User: The target is a DUF6950 family protein from Sphingomonas.

Target sequence: MTALGEFLRNAALDRSPWNCSTMPADWCMSLGFPDFAAQWRGIVDPAECEAAPAEAGGLAILWARGIADGLDEATAPFMPGDIGVISLYGFEGGGIYTGDKWALRRPRGVVCSQIPDSAIIAAWRPWAR

Starting nanobody, numbered sequentially along the chain: QVQLVESGGGSVQAGGSLRLSCAASGVISNIEQMGWFRQAPGKQREFVAAINWDDGRTYYADSVKGRFTITRDNAKNTMYLQMDSLKPEDTAVYYCNALIELEEGVDYEYWGQGTQVTVSS

Predicted structure:
Amino acid sequence: MTALGEFLRNAALDRSPWNCSTMPADWCMSLGFPDFAAQWRGIVDPAECEAAPAEAGGLAILWARGIADGLDEATAPFMPGDIGVISLYGFEGGGIYTGDKWALRRPRGVVCSQIPDSAIIAAWRPWAR
Amino acid sequence: QVQLVESGGGSVQAGGSLRLSCAASGVISNIEQMGWFRQAPGKQREFVAAINWDDGRTYYADSVKGRFTITRDNAKNTMYLQMDSLKPEDTAVYYCNALIELEEGVDYEYWGQGTQVTVSS
């Protein structure tokens, strides 16, 4: 069991309030990085969850502001543990790359989906490398 | 190793019917949901219908409500899509989709290879 695999299993069982940034931010914190979502992690009301990305100009811009220079940017090919913003079919959300799929938080736990690289509009690597 | 195998696609005249099947096989511990998506040439893949495996609750895209019916056979890990009153705009490749819980609380999404449905006017 990898550290990422164990993290995802624990996240899937976590009933705490969440938004599309909280799981990737928790992952980065588990690796010793600051909480990049500190200023909006408490926004879990569905109506309020859309406002913060919209005011920022999109989820990727919101993450970029929260991350600032704290994490290296990543591009394809991605490495397990990379975090990213997925934009697909009008959906926008945050995920963690597992090595072949992207893990995303959902109301029923975690889903690991095959996401084309072109749908990853911004990504960062919380590891040295 | 989960595999999804679609069948039942083909060509029909407008107003006709087709029945699609999708069987899930391999190492399966718990199917959470299965569904159908479709992609017409030059368009993005779109949701068609889904069924929750435990309670049988169904969901349909507005464009197919009343014409398509999704059902499941739990014993065979197979779902079906009955497509009635077909229209030329239903022409697309139809993809089987499944969410399968391979680890507690972690769903893995799988896709089939697709089956062509062509509706002639």
């Amino acid at each position: 069991m990898t550290a990422l695999g164990e993290f995802l299993r624990n996240a899937a069982l976590d009933r705490s309030p969440w938004n599309c940034s909280t799981m990737p931010a928790d992952w980065c914190m588990s690796l010793g990085f600051p909480d990049f979502a500190a200023q909006w992690r408490g926004i879990v009301d569905p109506a309020e969850c859309e406002a913060a990305p919209a005011e920022a100009g999109g989820l990727a811009i919101l993450w970029a502001r929260g991350i600032a220079d704290g994490l290296d940017e990543a591009t394809a090919p991605f490495m397990p543990g990379d975090i990213g913003v997925i934009s697909l079919y009008g959906f926008e959300g945050g995920g963690i790359y597992t090595g072949d799929k992207w893990a995303l938080r959902r109301p029923r736990g975690v889903v690991c989906s095959q996401i084309p690289d072109s749908a990853i509009i911004a990504a960062w690597r919380p590891w040295a490398r | 190793q989960v595999q999804l195998v679609e069948s039942g696609g083909g060509s029909v005249q407008a107003g006709g019917s087709l029945r699609l099947s999708c069987a899930a096989s391999g190492v399966i511990s718990n199917i959470e949901q299965m569904g159908w998506f479709r992609q017409a040439p030059g368009k993005q893949r779109e949701f068609v219908a889904a069924i929750n495996w435990d309670d049988g609750r169904t969901y349909y895209a507005d464009s197919v409500k009343g014409r398509f019916t999704i059902t499941r056979d739990n014993a065979k890990n197979t779902m079906y899509l009955q497509m009635d009153s077909l229209k030329p705009e239903d022409t697309a490749v139809y993809y089987c989709n499944a969410l399968i819980e391979l680890e507690e609380g972690v769903d893995y999404e799988y896709w089939g290879q697709g089956t062509q449905v062509t509706v002639s006017s």

All structures and binding effects here are model predictions, not experimental findings.

What does D54->P/L99->V/G105->I/Y108->N do to the nanobody?

Expert: Predicted affinity decreases. These replacements stiffen CDR2 with a proline and alter three CDR3 side chains. Neither this design nor the starting one has a reliable placement on the target, so contacts cannot explain the difference. The starting sequence remains the current lead.

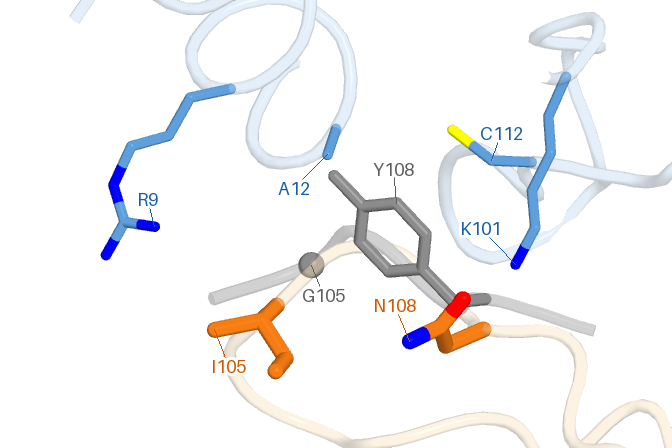
Binder replacements G105->I and Y108->N, with old side chains in gray, new ones in orange and target R9, A12, K101 and C112 in blue. In every panel, a dashed line is a polar contact in that particular model; the discussion ignores those that don't recur across predictions.

User: What about D54->Q/E104->Y/G105->Y?

Expert: It comes out behind the starting sequence in the prediction. Two negative charges disappear and CDR3 gains adjacent aromatic rings, but the model still finds no dependable binding position. None of the replacements is kept.

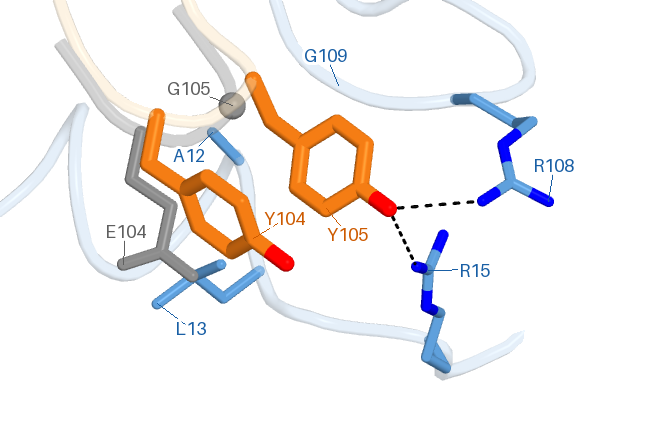
Binder G105->Y and E104->Y, shown with target A12, L13 and R108.

User: And L99->Y/E104->Q/G105->I?

Expert: Predicted affinity is lower than at the start. CDR3 trades a leucine for a ring, an acid for an amide and a flexible glycine for a branched side chain. With the placement still uncertain, the cause is unclear, and the current lead stands.

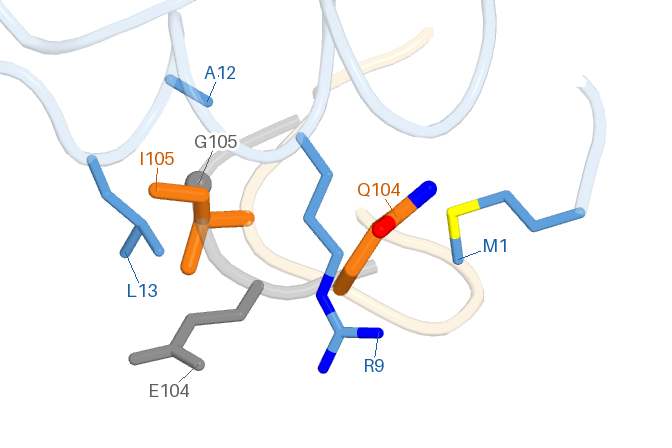
Binder G105->I and E104->Q, with target R9, A12 and L13.

User: How does G105->K/D107->F fare?

Expert: Predicted affinity increases, and this becomes the current lead. CDR3 now has a well-defined position. Binder K105 rests against A12 and L13 in a target helix, and its backbone hydrogen-bonds to that of target V110. Binder F107 lies against target R108 and V111, with backbone hydrogen bonds to target V110 and C112.

This resembles pairing along the edge of a target strand. Lysine's long hydrocarbon stem can cover nonpolar helix residues, while phenylalanine suits a valine and the flat face of an arginine far better than aspartate would by shape. Both replacements arrive together, so neither gets sole credit.

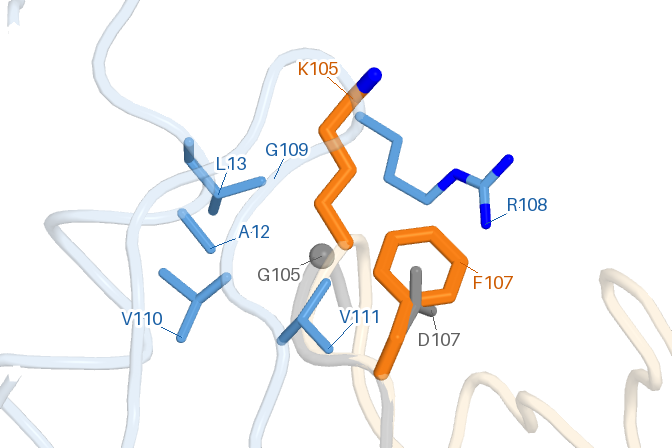
Binder D107->F and G105->K, with target A12, L13, R108, V110 and V111.

User: What happens with E32->Y/E104->W/V106->Y?

Expert: The modelled interaction gets weaker, so the current lead stays. In CDR1, binder E32 forms a salt bridge with target R108; tyrosine keeps contact and makes a backbone-mediated hydrogen bond, but cannot pair charges. Binder W104 meets target L13 as the glutamate does, and binder Y106 presses on target L8, V110 and C112, which valine only grazes.

Elsewhere, binder F37 reaches target Y89, binder D54 bridges to target R108, and binder L99 moves from target R108 to V111. However, binder K105 loses target L13, and binder E109 loses its hydrogen bond to target K101. The large rings may be displacing a loop that already fits.

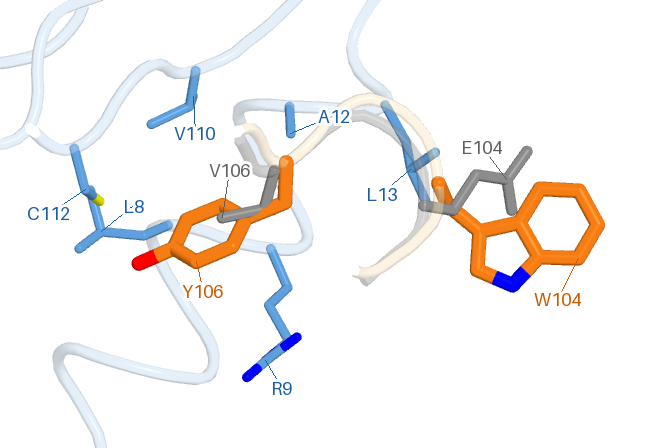
Binder V106->Y and E104->W, with target L8, L13, V110 and C112.

User: What is the effect of K105->T/F107->D/E109->R?

Expert: Predicted affinity decreases sharply, and the design is dropped. It has no reliable placement. The lysine and phenylalanine that cover the target's helix and strand are gone, as is binder E109, which hydrogen-bonds to target K101, C112 and S113. An arginine near target K101 might also be repelled.

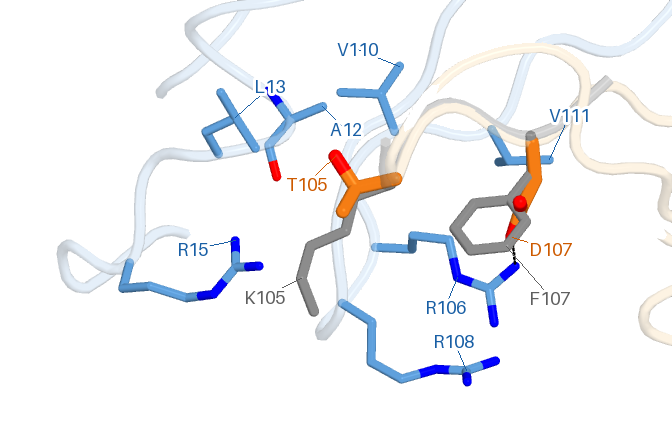
Binder K105->T and F107->D, with target A12, L13, R108 and V111.

User: And L99->V/E103->D/V106->I/Y108->D?

Expert: This design comes out behind in the prediction, with no settled binding position. In the current lead, which is retained, binder L99 lies against target R108 and binder Y108 against target K101 and C112, while binder E103 and V106 make only glancing contacts. Shortening the leucine and removing the ring plausibly costs packing, though the four effects cannot be separated.

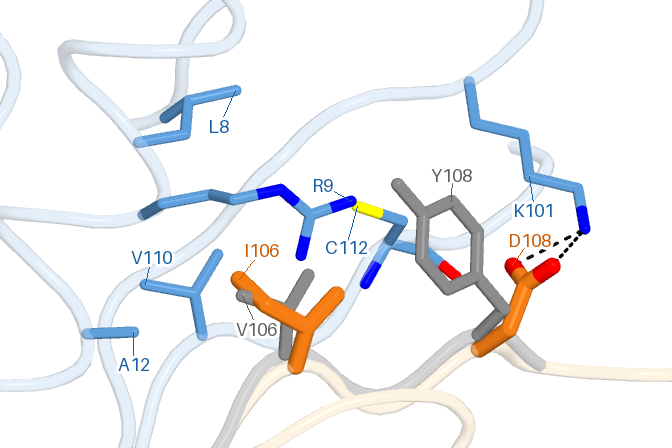
Binder V106->I and Y108->D, with target L8, A12, K101 and C112.

User: How about E32->Y/E104->L/K105->E/E109->Y?

Expert: Predicted affinity is much lower, and the current lead is unchanged. The nanobody can no longer be placed with confidence. It gives up the acid paired with target R108, both side chains that meet target L13, and the glutamate beside target S113. Disturbing so many contact points at once may be more than the interface tolerates.

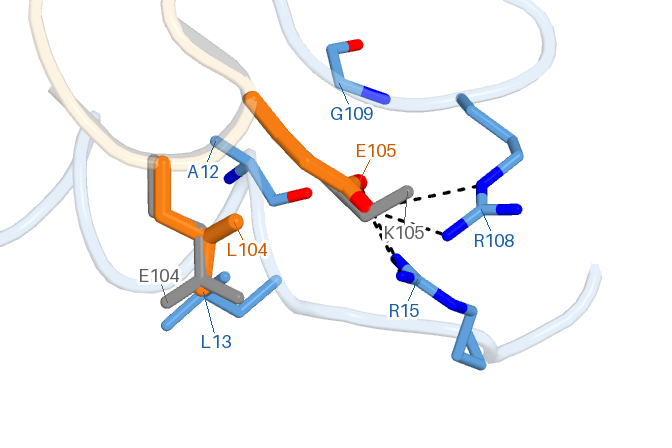
Binder K105->E and E104->L, with target A12, L13 and R108.

User: What does Q33->R/F107->D/E109->D do?

Expert: It is expected to hurt considerably and is not carried forward. No dependable arrangement remains. Binder Q33 has no stable target contact to lose, but F107 and E109 both pair with the target strand. Aspartate cannot supply the ring's nonpolar surface, and it generally favors an extended backbone less than either residue it replaces.

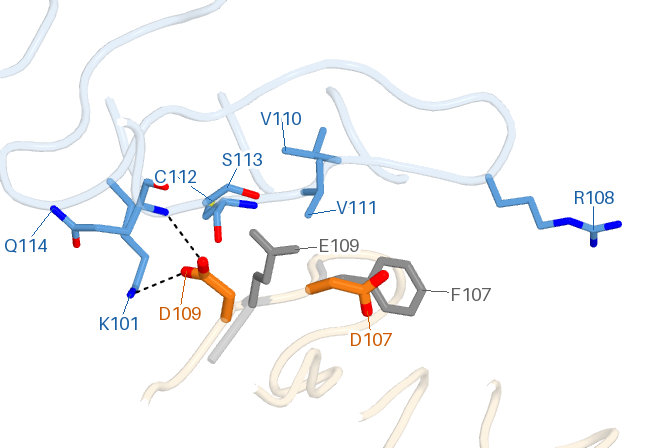
Binder E109->D and F107->D, with target K101, R108, V111, C112 and S113.

User: And E104->M/K105->N/F107->I?

Expert: The modelled interaction gets much weaker, its placement becomes uncertain, and the current lead holds. Isoleucine keeps binder position 107 hydrophobic but lacks a flat ring to lay against target R108. Asparagine lacks lysine's reach over target A12 and L13, and methionine alters the other binder contact with L13. Hydrophobicity at 107 does not suffice in this combination.

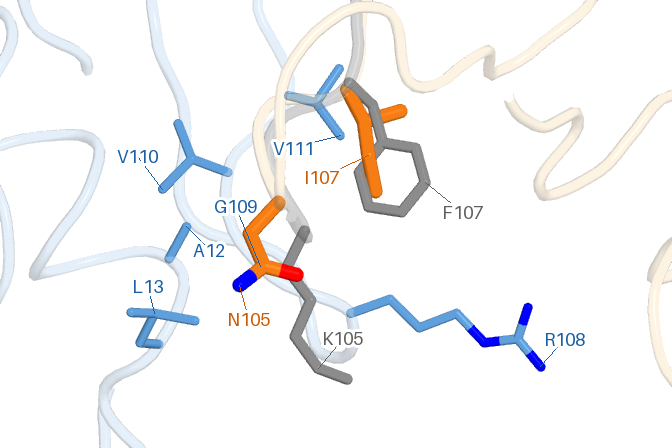
Binder F107->I and K105->N, with target A12, L13, R108 and V111.

User: What about K105->V/V106->I/F107->D?

Expert: It falls far behind in the prediction and is discarded. Binder positions 105 to 107 normally span the target's helix and strand, but here the model finds no trustworthy fit. Every design that returns 107 to aspartate loses its placement, suggesting that the ring matters, although other replacements always accompany that one.

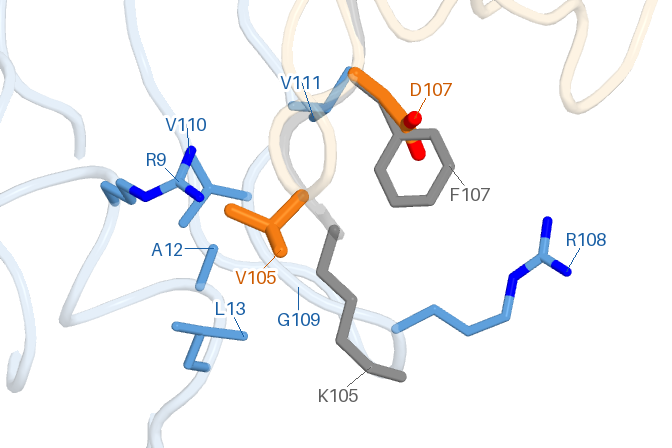
Binder K105->V and F107->D, with target A12, L13, R108 and V111.

User: How does E103->Q/F107->Y/E109->Q compare?

Expert: Predicted affinity is lower, so the current lead stays. Binder Q109 preserves the glutamate's contacts, and Q103 still only brushes target R9. Binder Y107 keeps the backbone bonds and target V111, but leans on target R106 instead of R108. Target R108 also loses its salt bridge with binder E32 and its contact with binder L99. That disruption, or the removal of two acids facing a basic surface, could explain the decline.

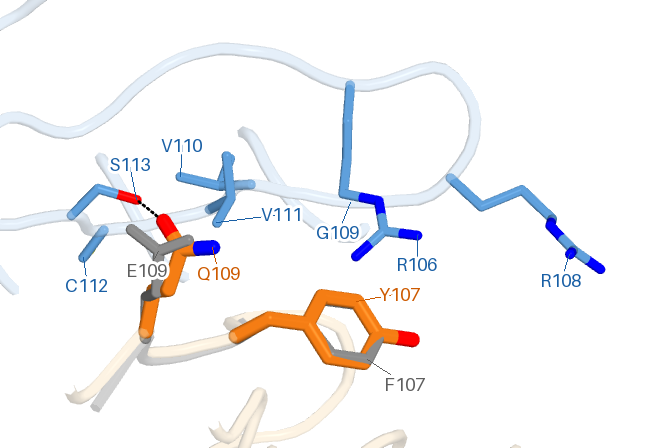
Binder F107->Y and E109->Q, with target R106, R108, V111 and S113.

User: What happens with E32->D/L99->M/V106->I?

Expert: The modelled interaction gets stronger, making this the current lead. Binder I106 sits against target L8, R9, A12 and V110, all of which valine only skims. One extra carbon plausibly fills the space between helix and strand.

Binder D32 keeps the salt bridge to target R108, though without glutamate's packing. Binder M99 contacts target V111 where leucine meets R108, and binder E103 now rests on target R9. Isoleucine at 106 also appears in two designs with lower predicted affinity, so its context matters and the credit belongs to the set.

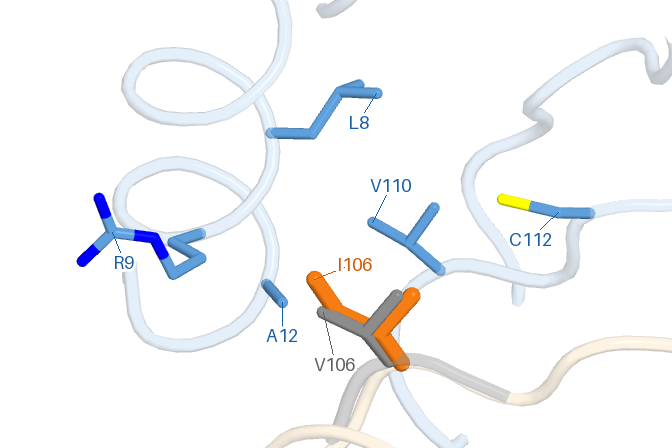
Binder V106->I, with target L8, R9, A12, V110 and C112.

User: And N30->S/N52->R/K105->G?

Expert: Predicted affinity decreases steeply, and these replacements are left behind. Binder positions 30 and 52 have no lasting target contact before or after. Binder G105 keeps the backbone bond to target V110 but has no side chain to cover target A12 and L13.

The surroundings shift too: binder D32 switches from target R108 to R106, which binder F107 also meets, while binder E103 loses target R9 and binder I106 loses target L8. Lysine probably helps hold the loop against the helix, though it is not tested alone.

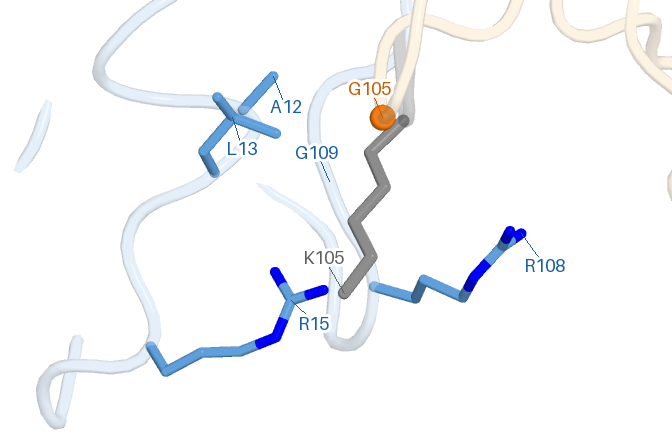
Binder K105->G, with target A12, L13 and R108.

User: What does E104->P/I106->A/F107->Y do?

Expert: It is expected to hurt badly, leaving the current lead in place. The binding position is no longer well defined. Alanine is probably too small for the space binder I106 fills among target L8, R9, A12 and V110. The design also adds a hydroxyl to the ring beside target R108 and replaces the glutamate on target L13, so the cause is not isolated.

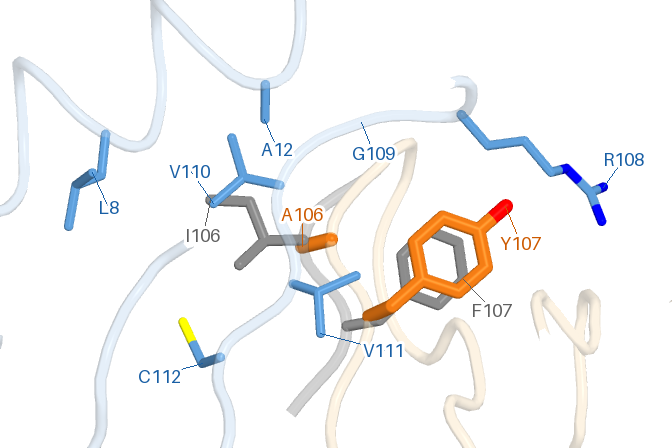
Binder F107->Y and I106->A, with target L8, A12, R108 and V110.

User: How about Q33->K/D54->E/R57->S/E104->P?

Expert: It comes out ahead in the prediction and becomes the current lead. The contacts do not explain why. Binder P104 only grazes target A12 and L13, where glutamate rests on L13, and binder K33 brings a positive charge near target R108, which is normally unfavorable. Binder positions 54 and 57 in CDR2 make no stable contact either way. Proline might steady the CDR3 turn; its presence here at least suggests it is not the sole cause of the previous design's decline.

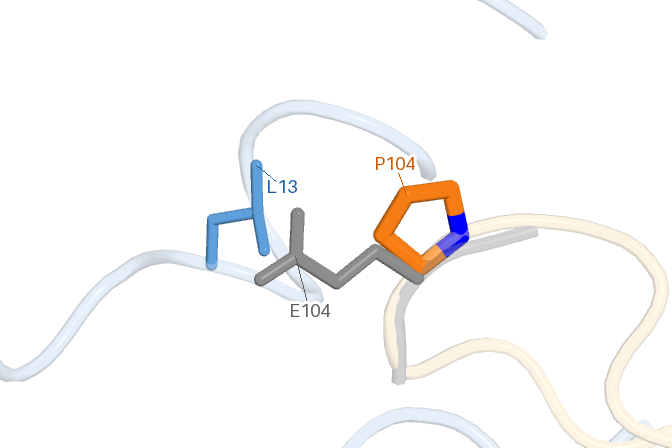
Binder E104->P, with target L13.

User: And S29->G/N30->T/L102->E?

Expert: Predicted affinity is higher, and all three replacements join the current lead. None of these binder positions, two in CDR1 and one in CDR3, touches the target consistently before or after. Any benefit is presumably indirect, perhaps through loop shape or added negative charge near a basic surface.

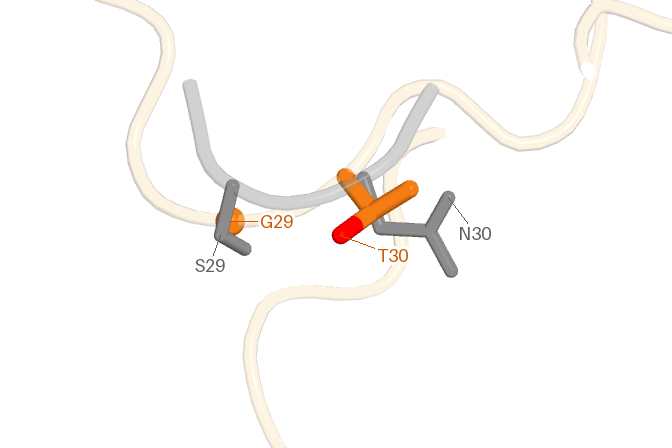
Binder S29->G and N30->T, with no target residue close enough to be drawn.

User: Which design is best overall?

Expert: The one just described, whose predicted affinity is far higher than at the start and whose modelled interface is well defined. It carries S29->G/N30->T/E32->D/Q33->K/D54->E/R57->S/L99->M/L102->E/E104->P/G105->K/V106->I/D107->F.

Its sequence is: QVQLVESGGGSVQAGGSLRLSCAASGVIGTIDKMGWFRQAPGKQREFVAAINWEDGSTYYADSVKGRFTITRDNAKNTMYLQMDSLKPEDTAVYYCNAMIEEEPKIFYEYWGQGTQVTVSS

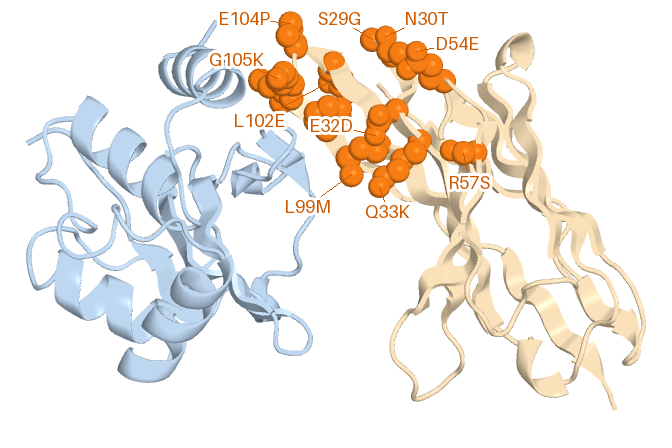
The whole final complex, with the target in pale blue, the binder in pale orange and side chains that differ from the start as orange spheres.

User: What does this target want from a binder?

Expert: The predictions favor a CDR3 that runs along target V110 to S113, with backbone hydrogen bonds from binder positions 105, 107 and 109. They favor lysine's long stem at 105 over target A12 and L13, a medium branched hydrophobe such as isoleucine at 106 between helix and strand, and phenylalanine at 107 against target R108.

Around that core, binder M99 covers target V111, binder Y108 and Y110 rest on target K101, and framework Q44 meets target Y89. Acids suit the polar edges: binder D32 forms a salt bridge with target R108, binder E103 forms one with target R9, and binder E109 hydrogen-bonds to target S113.

The predictions disfavor designs with short side chains at binder position 105, alanine or tyrosine at 106, aspartate at 107 or 108, or neutral replacements for those acids. Since every design changes several residues, these preferences are inferred from combinations.